The starting design is an antibody Fv that sits against strands and loops of a CENP-V/GFA domain-containing protein from Gammaproteobacteria. The structures are computed, and every effect described comes from a model's assessment of the predicted interface, with nothing measured.

Target: MYQGSCLCGDVQYKVDENITQIECCHCLTCRKAHASAFAMGVTIAKSSFSLIGGAESLKEFESSPGKFRVFCKNCGSHLYAYRVTEPSLIRLRPACLDTDLSSFAVKHIHCENRIVL

Starting design: VH: DVQLQESGPSLVKPSQTLSLTCSVTGDFIIDGMWSWIRKFPGNRLEYMGYVMLFGRTYYNPSLKSRISITRDTSKNQYYLDLNSVTTEDTATYYCANNQLEYWGQGTLVTVSA VL: DIVLTQSPATLSVTPGNSVSLSCRASQSVKRFLHWYQQKSHESPRLLIKYASELMSGIPSRFSGSGSGTDFTLSINSVETEDFGMYFCQQDFGRVQTFGGGTKLEIK

This is the structural model for those sequences.
């Protein structure tokens, strides 16, 4: 059981699925989309995600055919992504969760283009 | 540990503004969501609203025209103002974090002439 | 608003017996349903979060079950310190709401 929000608080959501592993994606698309060394994601069932408020503040960007990245238009926080070919799934951005993330296993993917720090 | 303490007058006259303070220790209020709840005679609880980052608020629609929740991060306090009170606003008022895990002790406010 | 209906309104019990308290939601709150105890002249005390997660420091005789619209708080072998008011609360929606409460009293 989890809850999360964007930076400004307009978008709020609940998640009723156990999360055991998050992925850190180092591909160039994720780096540019998140202005960061990597993007964090976890695939969950869409039915486990409940948007509590702020639907009108969400905006999406089609970063590749059929893949959409959803963010708060007011503060820029990325909330989730989805593919139209997988309508039962979303890729949650766990950095916006209010839960301590240290309990999750971490997997790094697409590291061939990672930023060396 | 987070501790919350309500303070303010225990008696308010009808048509006046009920004003309460919540003092928070053990955590900084700037990044949290901080709530007011009240309990009427007869044990009915009502969620009133919260204040959060940037001073953004959410109010129970039943109170929207009369309620104001504000904060002062330098004093680590947040406040309730309820305008135009009637005897029906007589209740015990609690401050709490928005997850309702930490509660103040409560303060009884009586509205009477 | 999501209405929470608690039953019974009053429950009289002899210490040592077990009881169950009901909370019904007007629409699904999934597992975002929480249980509080409030004794006279005290603040509410969170017992169970997310329908079934017992809070630290709460005796194991307390348990919760349910999801969606129907929820139960169970107290196995009621003790004298358990008498008081019990409230359910939901935070699934942005407007949090409480049930009307169940008074647990000595028979």
């Amino acid at each position: 059981m989890y809850q999360g929000s964007c930076l400004c608080g307009d978008v709020q959501y609940k998640v009723d699925e156990n999360i055991t592993q998050i992925e850190c994606c180092h591909c160039l698309t994720c780096r540019k989309a998140h202005a960061s060394a990597f993007a964090m994601g976890v695939t969950i069932a869409k039915s486990s995600f409940s948007l509590i408020g702020g639907a009108e503040s969400l905006k999406e960007f089609e970063s590749s055919p059929g893949k959409f990245r959803v963010f708060c238009k007011n503060c820029g926080s990325h909330l989730y992504a989805y593919r139209v070919t997988e309508p039962s799934l979303i890729r949650l951005r766990p950095a916006c969760l209010d839960t301590d993330l240290s309990s999750f296993a971490v997997k790094h993917i697409h590291c061939e283009n990672r930023i060396v720090l | 540990d987070v501790q919350l303490q309500e303070s303010g007058p225990s008696l308010v006259k009808p048509s006046q503004t009920l004003s309460l303070t919540c003092s928070v220790t053990g955590d900084f209020i700037i990044d949290g969501m901080w709530s007011w709840i009240r309990k009427f005679p007869g044990n009915r609880l009502e969620y009133m609203g919260y204040v959060m980052l940037f001073g953004r608020t959410y109010y129970n629609p039943s109170l929207k025209s009369r309620i104001s929740i504000t904060r002062d991060t330098s004093k680590n306090q947040y406040y309730l103002d309820l305008n135009s009170v009637t005897t029906e606003d007589t209740a015990t008022y609690y401050c709490a974090n928005n997850q309702l895990e930490y509660w103040g002790q409560g303060t009884l406010v009586t509205v009477s002439a | 608003d999501i209405v929470l209906t608690q039953s019974p309104a009053t429950l009289s019990v002899t210490p040592g017996n077990s009881v169950s308290l009901s909370c019904r939601a007007s629409q699904s709150v999934k597992r975002f349903l929480h249980w509080y105890q409030q004794k006279s002249h005290e603040s509410p005390r969170l017992l169970i979060k997310y329908a079934s997660e017992l809070m630290s420091g709460i005796p194991s005789r307390f348990s919760g079950s349910g999801s969606g619209t129907d929820f139960t708080l169970s107290i196995n072998s009621v003790e004298t310190e358990d008498f008081g008011m019990y409230f359910c609360q939901q935070d699934f929606g942005r407007v949090q709401t409480f049930g009307g409460g169940t008074k647990l009293e000595i028979k």

Numbering is sequential along each chain and follows no antibody scheme. In CDR-H2, heavy Y50 hydrogen bonds to target Q12, heavy M52 rests on target G9, and heavy R56 forms a salt bridge with target D10. Light R31, F32 and Y50 gather around target M1, while light F32 and D91 meet target K14. Light K30 reaches target D16, S47 and S50, light F92 covers target S50 and I52, and light R94 bonds to the backbone of target D10.

## Variant 1: heavy Y50A

Heavy Y50A gives a predicted loss. Alanine removes both the ring and the hydroxyl that bonds to target Q12. The variant cannot be placed reliably on the target, so blaming that missing bond is an inference. The starting design remains the parent.

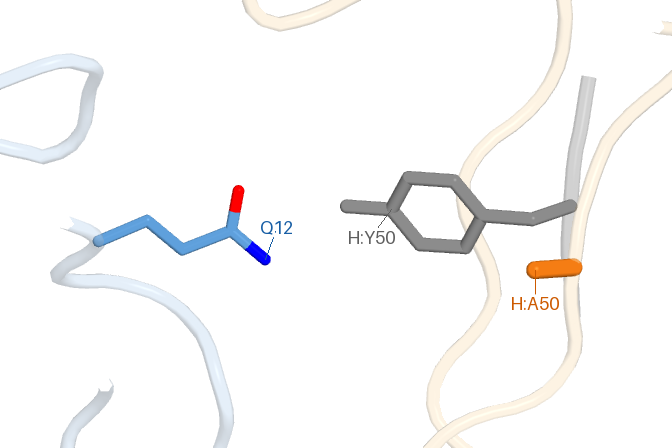
Heavy Y50A beside target Q12, with the old side chain gray, the new one orange and the target blue. Dashes in these pictures mark polar contacts in a single prediction; the text goes by what most predictions agree on, which may be fewer bonds.

## Variant 2: light Y50K + R94Y

With light Y50K + R94Y, predicted affinity falls sharply. In the parent, light Y50 in CDR-L2 lies against target M1, and light R94 in CDR-L3 bonds to the backbone of target D10. Lysine may suit the nonpolar methionine poorly, but there is no dependable pose and neither change is tested alone. Both are dropped.

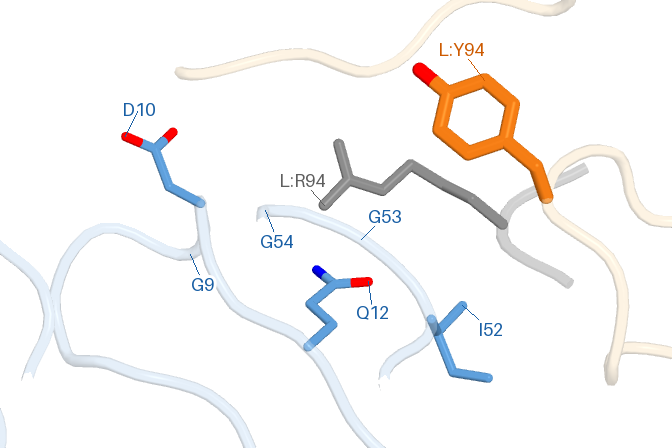
Light R94Y laid onto the parent's pose, near target D10, Q12 and I52.

## Variant 3: heavy R56K + light R94L

Heavy R56K + light R94L produces a predicted gain and becomes the parent. Heavy K56 keeps the salt bridge to target D10 and lies against target G9, giving up the arginine's contacts with target C8. Light L94 trades a backbone hydrogen bond for packing against target Q12 and I52.

Leucine is a natural partner for isoleucine, which may explain the result, though the lysine could contribute too. The gain comes despite light D91 losing its salt bridge to target K14.

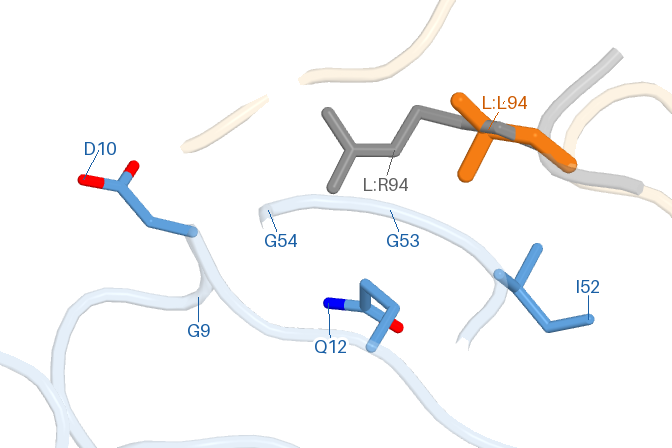
Light R94L among target D10, Q12, I52 and G53.

## Variant 4: heavy L53R

Predicted affinity rises with heavy L53R. The CDR-H2 leucine only grazes target L7. Arginine packs against that residue and hydrogen bonds to target S5 and the backbone of target C6 and L7. Its long stem and polar tip plausibly suit a loop that offers both a greasy side chain and exposed backbone. The change is carried forward.

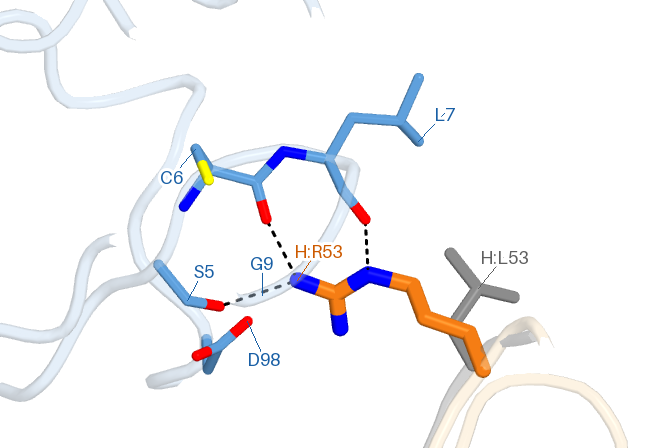
Heavy L53R with target S5, C6, L7 and D98.

## Variant 5: light K30S + E53Y

Light K30S + E53Y comes out as a predicted loss, and the parent stays. In CDR-L1, light K30 lies along target D16 and bonds to target S50 and the backbone of target S47. Serine still touches target D16 and bonds to it, but no longer reaches the others. Light position 53 makes no stable contact with either side chain, so the shorter reach at light 30 is the likelier, though unproven, cause.

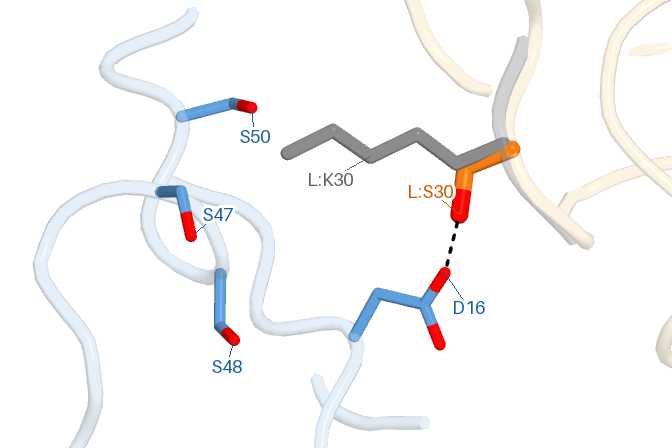
Light K30S near target D16, S47 and S50.

## Variant 6: heavy Y50R + light F32Y

A large predicted loss follows heavy Y50R + light F32Y, so neither is kept. Heavy R50 hydrogen bonds to target Q12, which the tyrosine only brushes in this parent. Light Y32 keeps target M1 and K14, exchanges packing on target D16 for Y2, and bonds to the backbone of target Y2 and V15.

Elsewhere, heavy R53 loses its bonds to the backbone of target C6 and L7, and heavy K56 leaves target G9. The new hydrogen bonds may come at the expense of the wider fit.

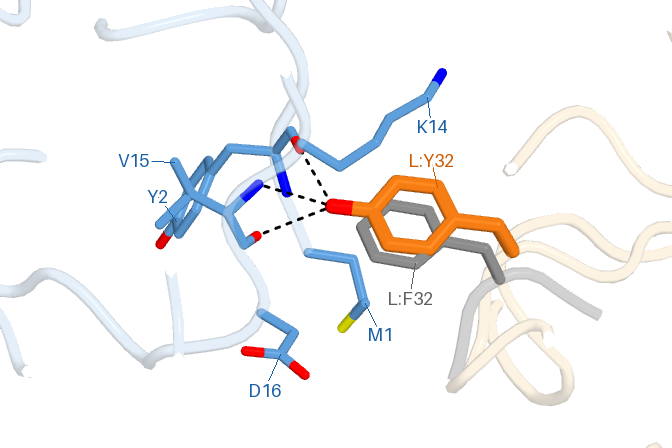
Light F32Y among target M1, Y2, K14, V15 and D16.

## Variant 7: heavy M33S + R53I

Heavy M33S + R53I lowers predicted affinity and is set aside. Heavy I53 still packs against target L7, but its side chain cannot make the arginine's hydrogen bonds to that loop. In CDR-H1, heavy S33 loses the methionine's glancing contact with target S5 and D98. Either change could be responsible, and a regained bond from heavy Y50 to target Q12 does not make up the difference.

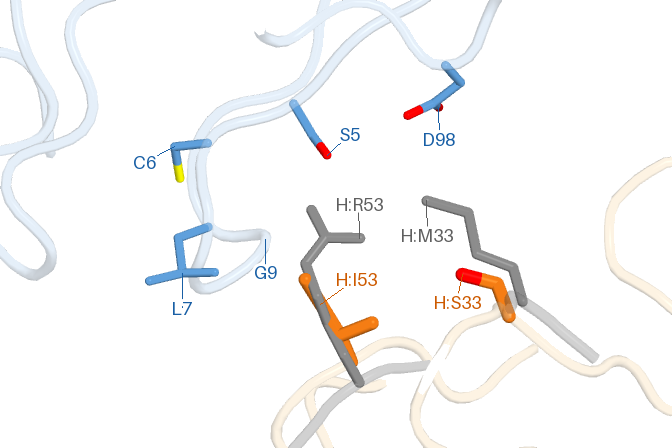
Heavy R53I and M33S near target S5, C6, L7 and D98.

## Variant 8: light R31K + Y50L

For light R31K + Y50L, the result is a predicted loss. Both new side chains still touch target M1, as the old ones do, but neighboring light F32 no longer does. This suggests that the exact shape of the cluster around the methionine matters, even when charge is preserved. The parent is unchanged.

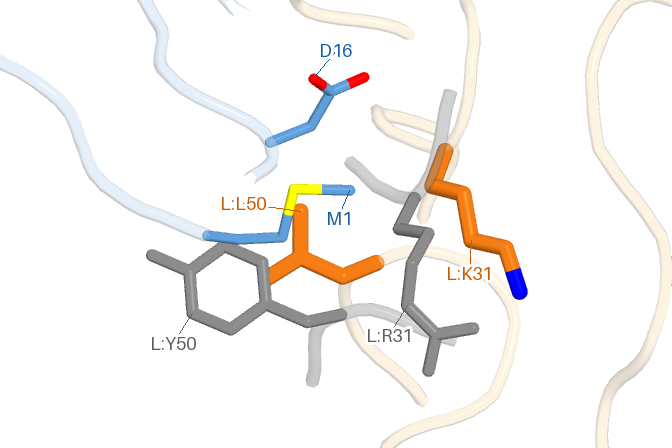
Light R31K and Y50L with target M1 and D16.

## Variant 9: heavy N98S

Heavy N98S leaves predicted affinity about the same. The CDR-H3 asparagine only skims target Q3, and serine has no consistent contact, so there seems to be little to lose. The parent keeps asparagine.

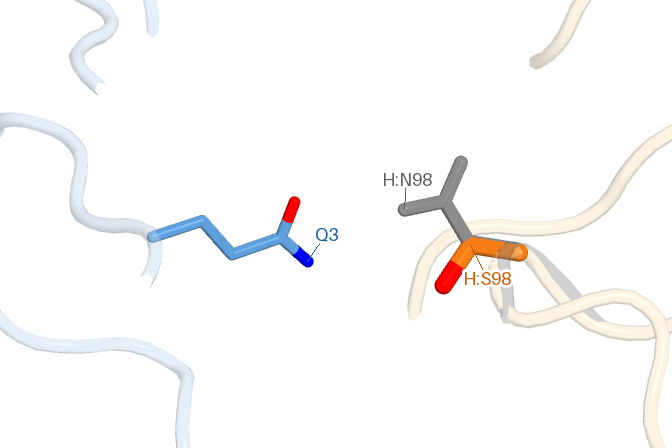
Heavy N98S beside target Q3.

## Variant 10: heavy Y50N + R53Y

Predicted affinity falls steeply with heavy Y50N + R53Y, and the pair is discarded. Heavy N50 loses even the faint contact with target Q12. Heavy Y53 rests against target D98, without the arginine's bonds to target S5, C6 and L7, and heavy M52 comes off target G9. Much of CDR-H2 appears to loosen, though the effect cannot be divided between the changes.

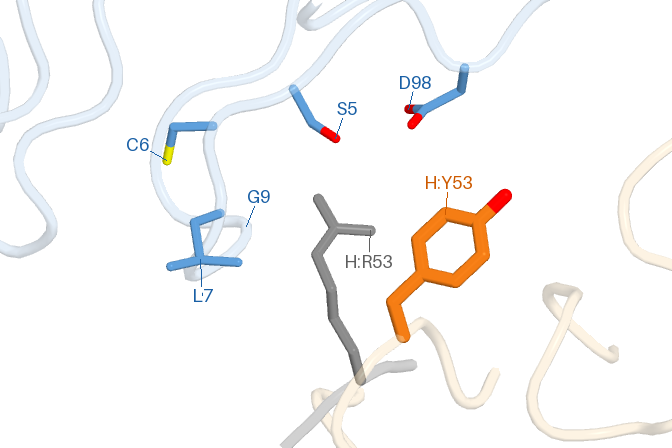
Heavy R53Y with target S5, L7, G9 and D98.

## Variant 11: light F32V

Light F32V alone causes a large predicted loss. The parent's phenylalanine spans target M1, K14 and D16, while the valine variant has no trustworthy pose. A small branched side chain probably cannot cover the same surface as the ring, despite also being hydrophobic. Phenylalanine stays.

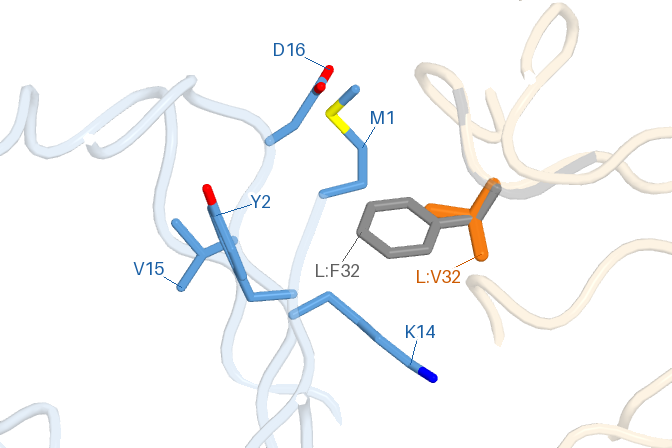
Light F32V overlaid on the parent's pose, near target M1, K14 and D16.

## Variant 12: heavy F54L + light G93S

Heavy F54L + light G93S brings a predicted gain, and both pass into the parent. Heavy L54 packs against target L7, as phenylalanine does, while light S93 loses the glycine's marginal contact with target I52. These local contacts do not explain the gain. Heavy Y50 recovers its bond to target Q12, which may reflect a small shift in seating.

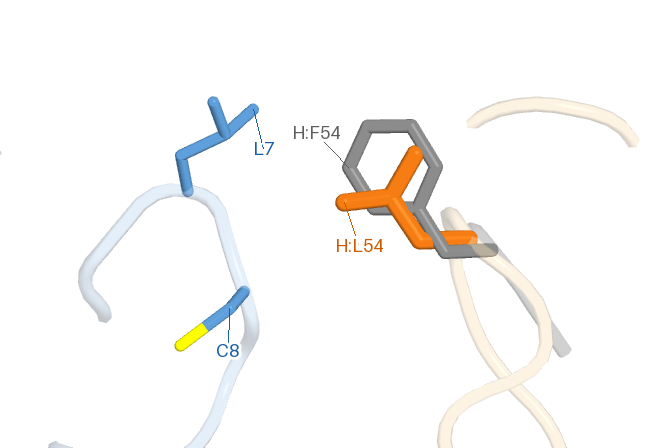
Heavy F54L beside target L7 and C8.

## Variant 13: light Q96G

Light Q96G raises predicted affinity and is retained. Neither residue at this CDR-L3 position holds a contact with the target, so the effect looks indirect. Heavy M52 now packs against target Q12, heavy Y58 bonds to the backbone of target G9, and light L94 reaches target G53. Meanwhile, heavy R53 gives up its hydrogen bonds to target S5, C6 and L7. Removing the glutamine side chain may let the surrounding loops settle differently.

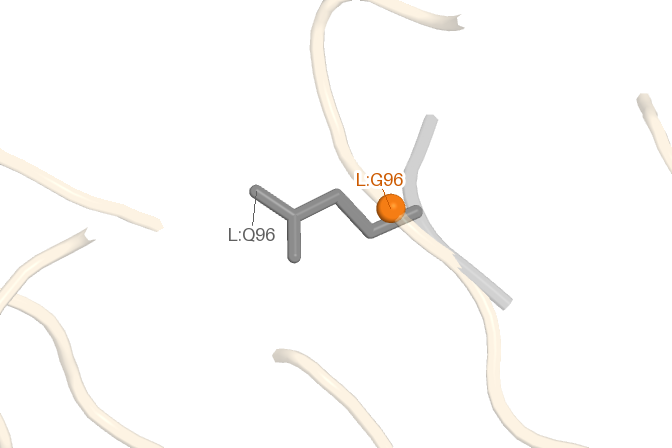
Light Q96G, with no target residue close enough to be drawn.

## Variant 14: heavy Y50S + light R31W

Heavy Y50S + light R31W carries a large predicted loss, leaving the parent in place. Serine is probably too short to keep the tyrosine's bond to target Q12, and tryptophan may crowd target M1, where light R31 sits. With no reliable pose for the variant, both explanations are tentative.

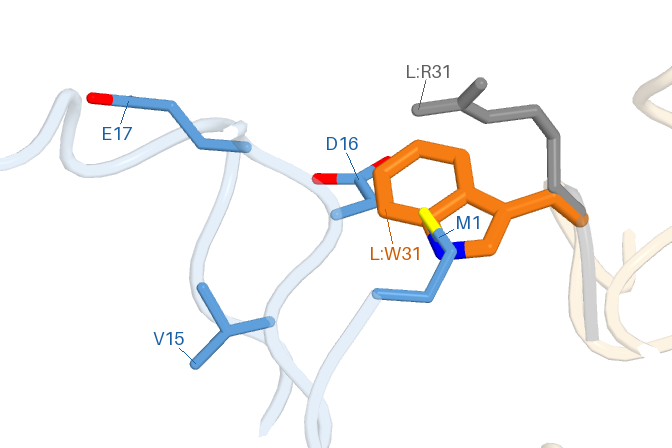
Light R31W placed on the parent's pose, near target M1, V15, D16 and E17.

## Variant 15: heavy L54W + light L94F

Predicted affinity falls with heavy L54W + light L94F, so both leucines stay. Heavy W54 still meets target L7, while light F94 keeps target Q12 and G53 but loses I52. Packing also disappears between heavy K56 and target D10, and between light K30 and target D16. One or both bulky rings may disturb the fit.

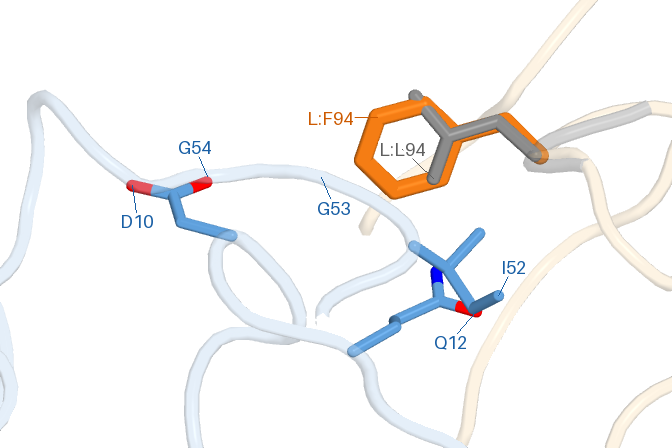
Light L94F among target Q12, I52 and G53.

## The resulting design

The best design is variant 13, a large predicted gain over the start. It carries heavy L53R + F54L + R56K and light G93S + R94L + Q96G, and its interface is modelled with confidence.

Final design: VH: DVQLQESGPSLVKPSQTLSLTCSVTGDFIIDGMWSWIRKFPGNRLEYMGYVMRLGKTYYNPSLKSRISITRDTSKNQYYLDLNSVTTEDTATYYCANNQLEYWGQGTLVTVSA VL: DIVLTQSPATLSVTPGNSVSLSCRASQSVKRFLHWYQQKSHESPRLLIKYASELMSGIPSRFSGSGSGTDFTLSINSVETEDFGMYFCQQDFSLVGTFGGGTKLEIK

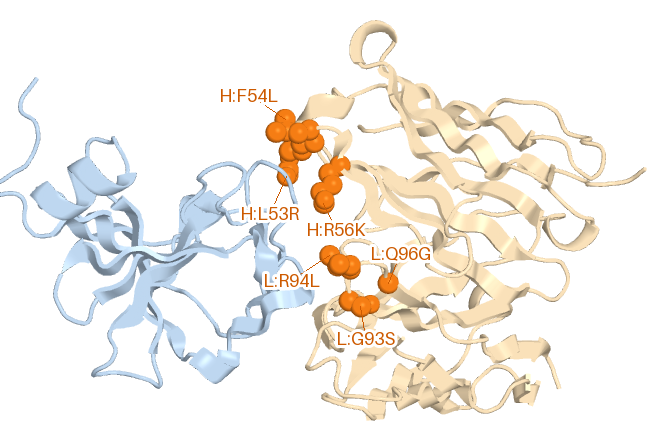
The whole final complex, with the target pale blue, the binder pale orange and the side chains that differ from the start as orange spheres.

## What this target wants

On the light chain, the predictions favor phenylalanine at 32, spanning target M1, K14 and D16, with light R31 and Y50 completing the cluster around the methionine. They also favor a long hydrogen bond donor at light 30 and leucine at light 94, against target Q12, I52 and G53. Light D91, whose salt bridge to target K14 is present in the final model, and light F92, over target K14, S50 and I52, also carry the interface but are never varied. Glycine at light 96 appears to help indirectly.

On the heavy chain, they favor tyrosine at 50 facing target Q12, leucine at 54 against target L7, and a positive charge at 56 beside target D10. Arginine is preferred at heavy 53, where it ends up in a salt bridge with target D98. Heavy M33, M52 and Y58 add support at target D98, Q12 and G9.

The predictions argue against replacing heavy Y50 or light F32, since every variant that does so fares worse. With less certainty, because the changes come in pairs, they also disfavor shortening light K30, reshaping light R31 and Y50, removing the arginine at heavy 53, and putting large aromatics at heavy 54 or light 94.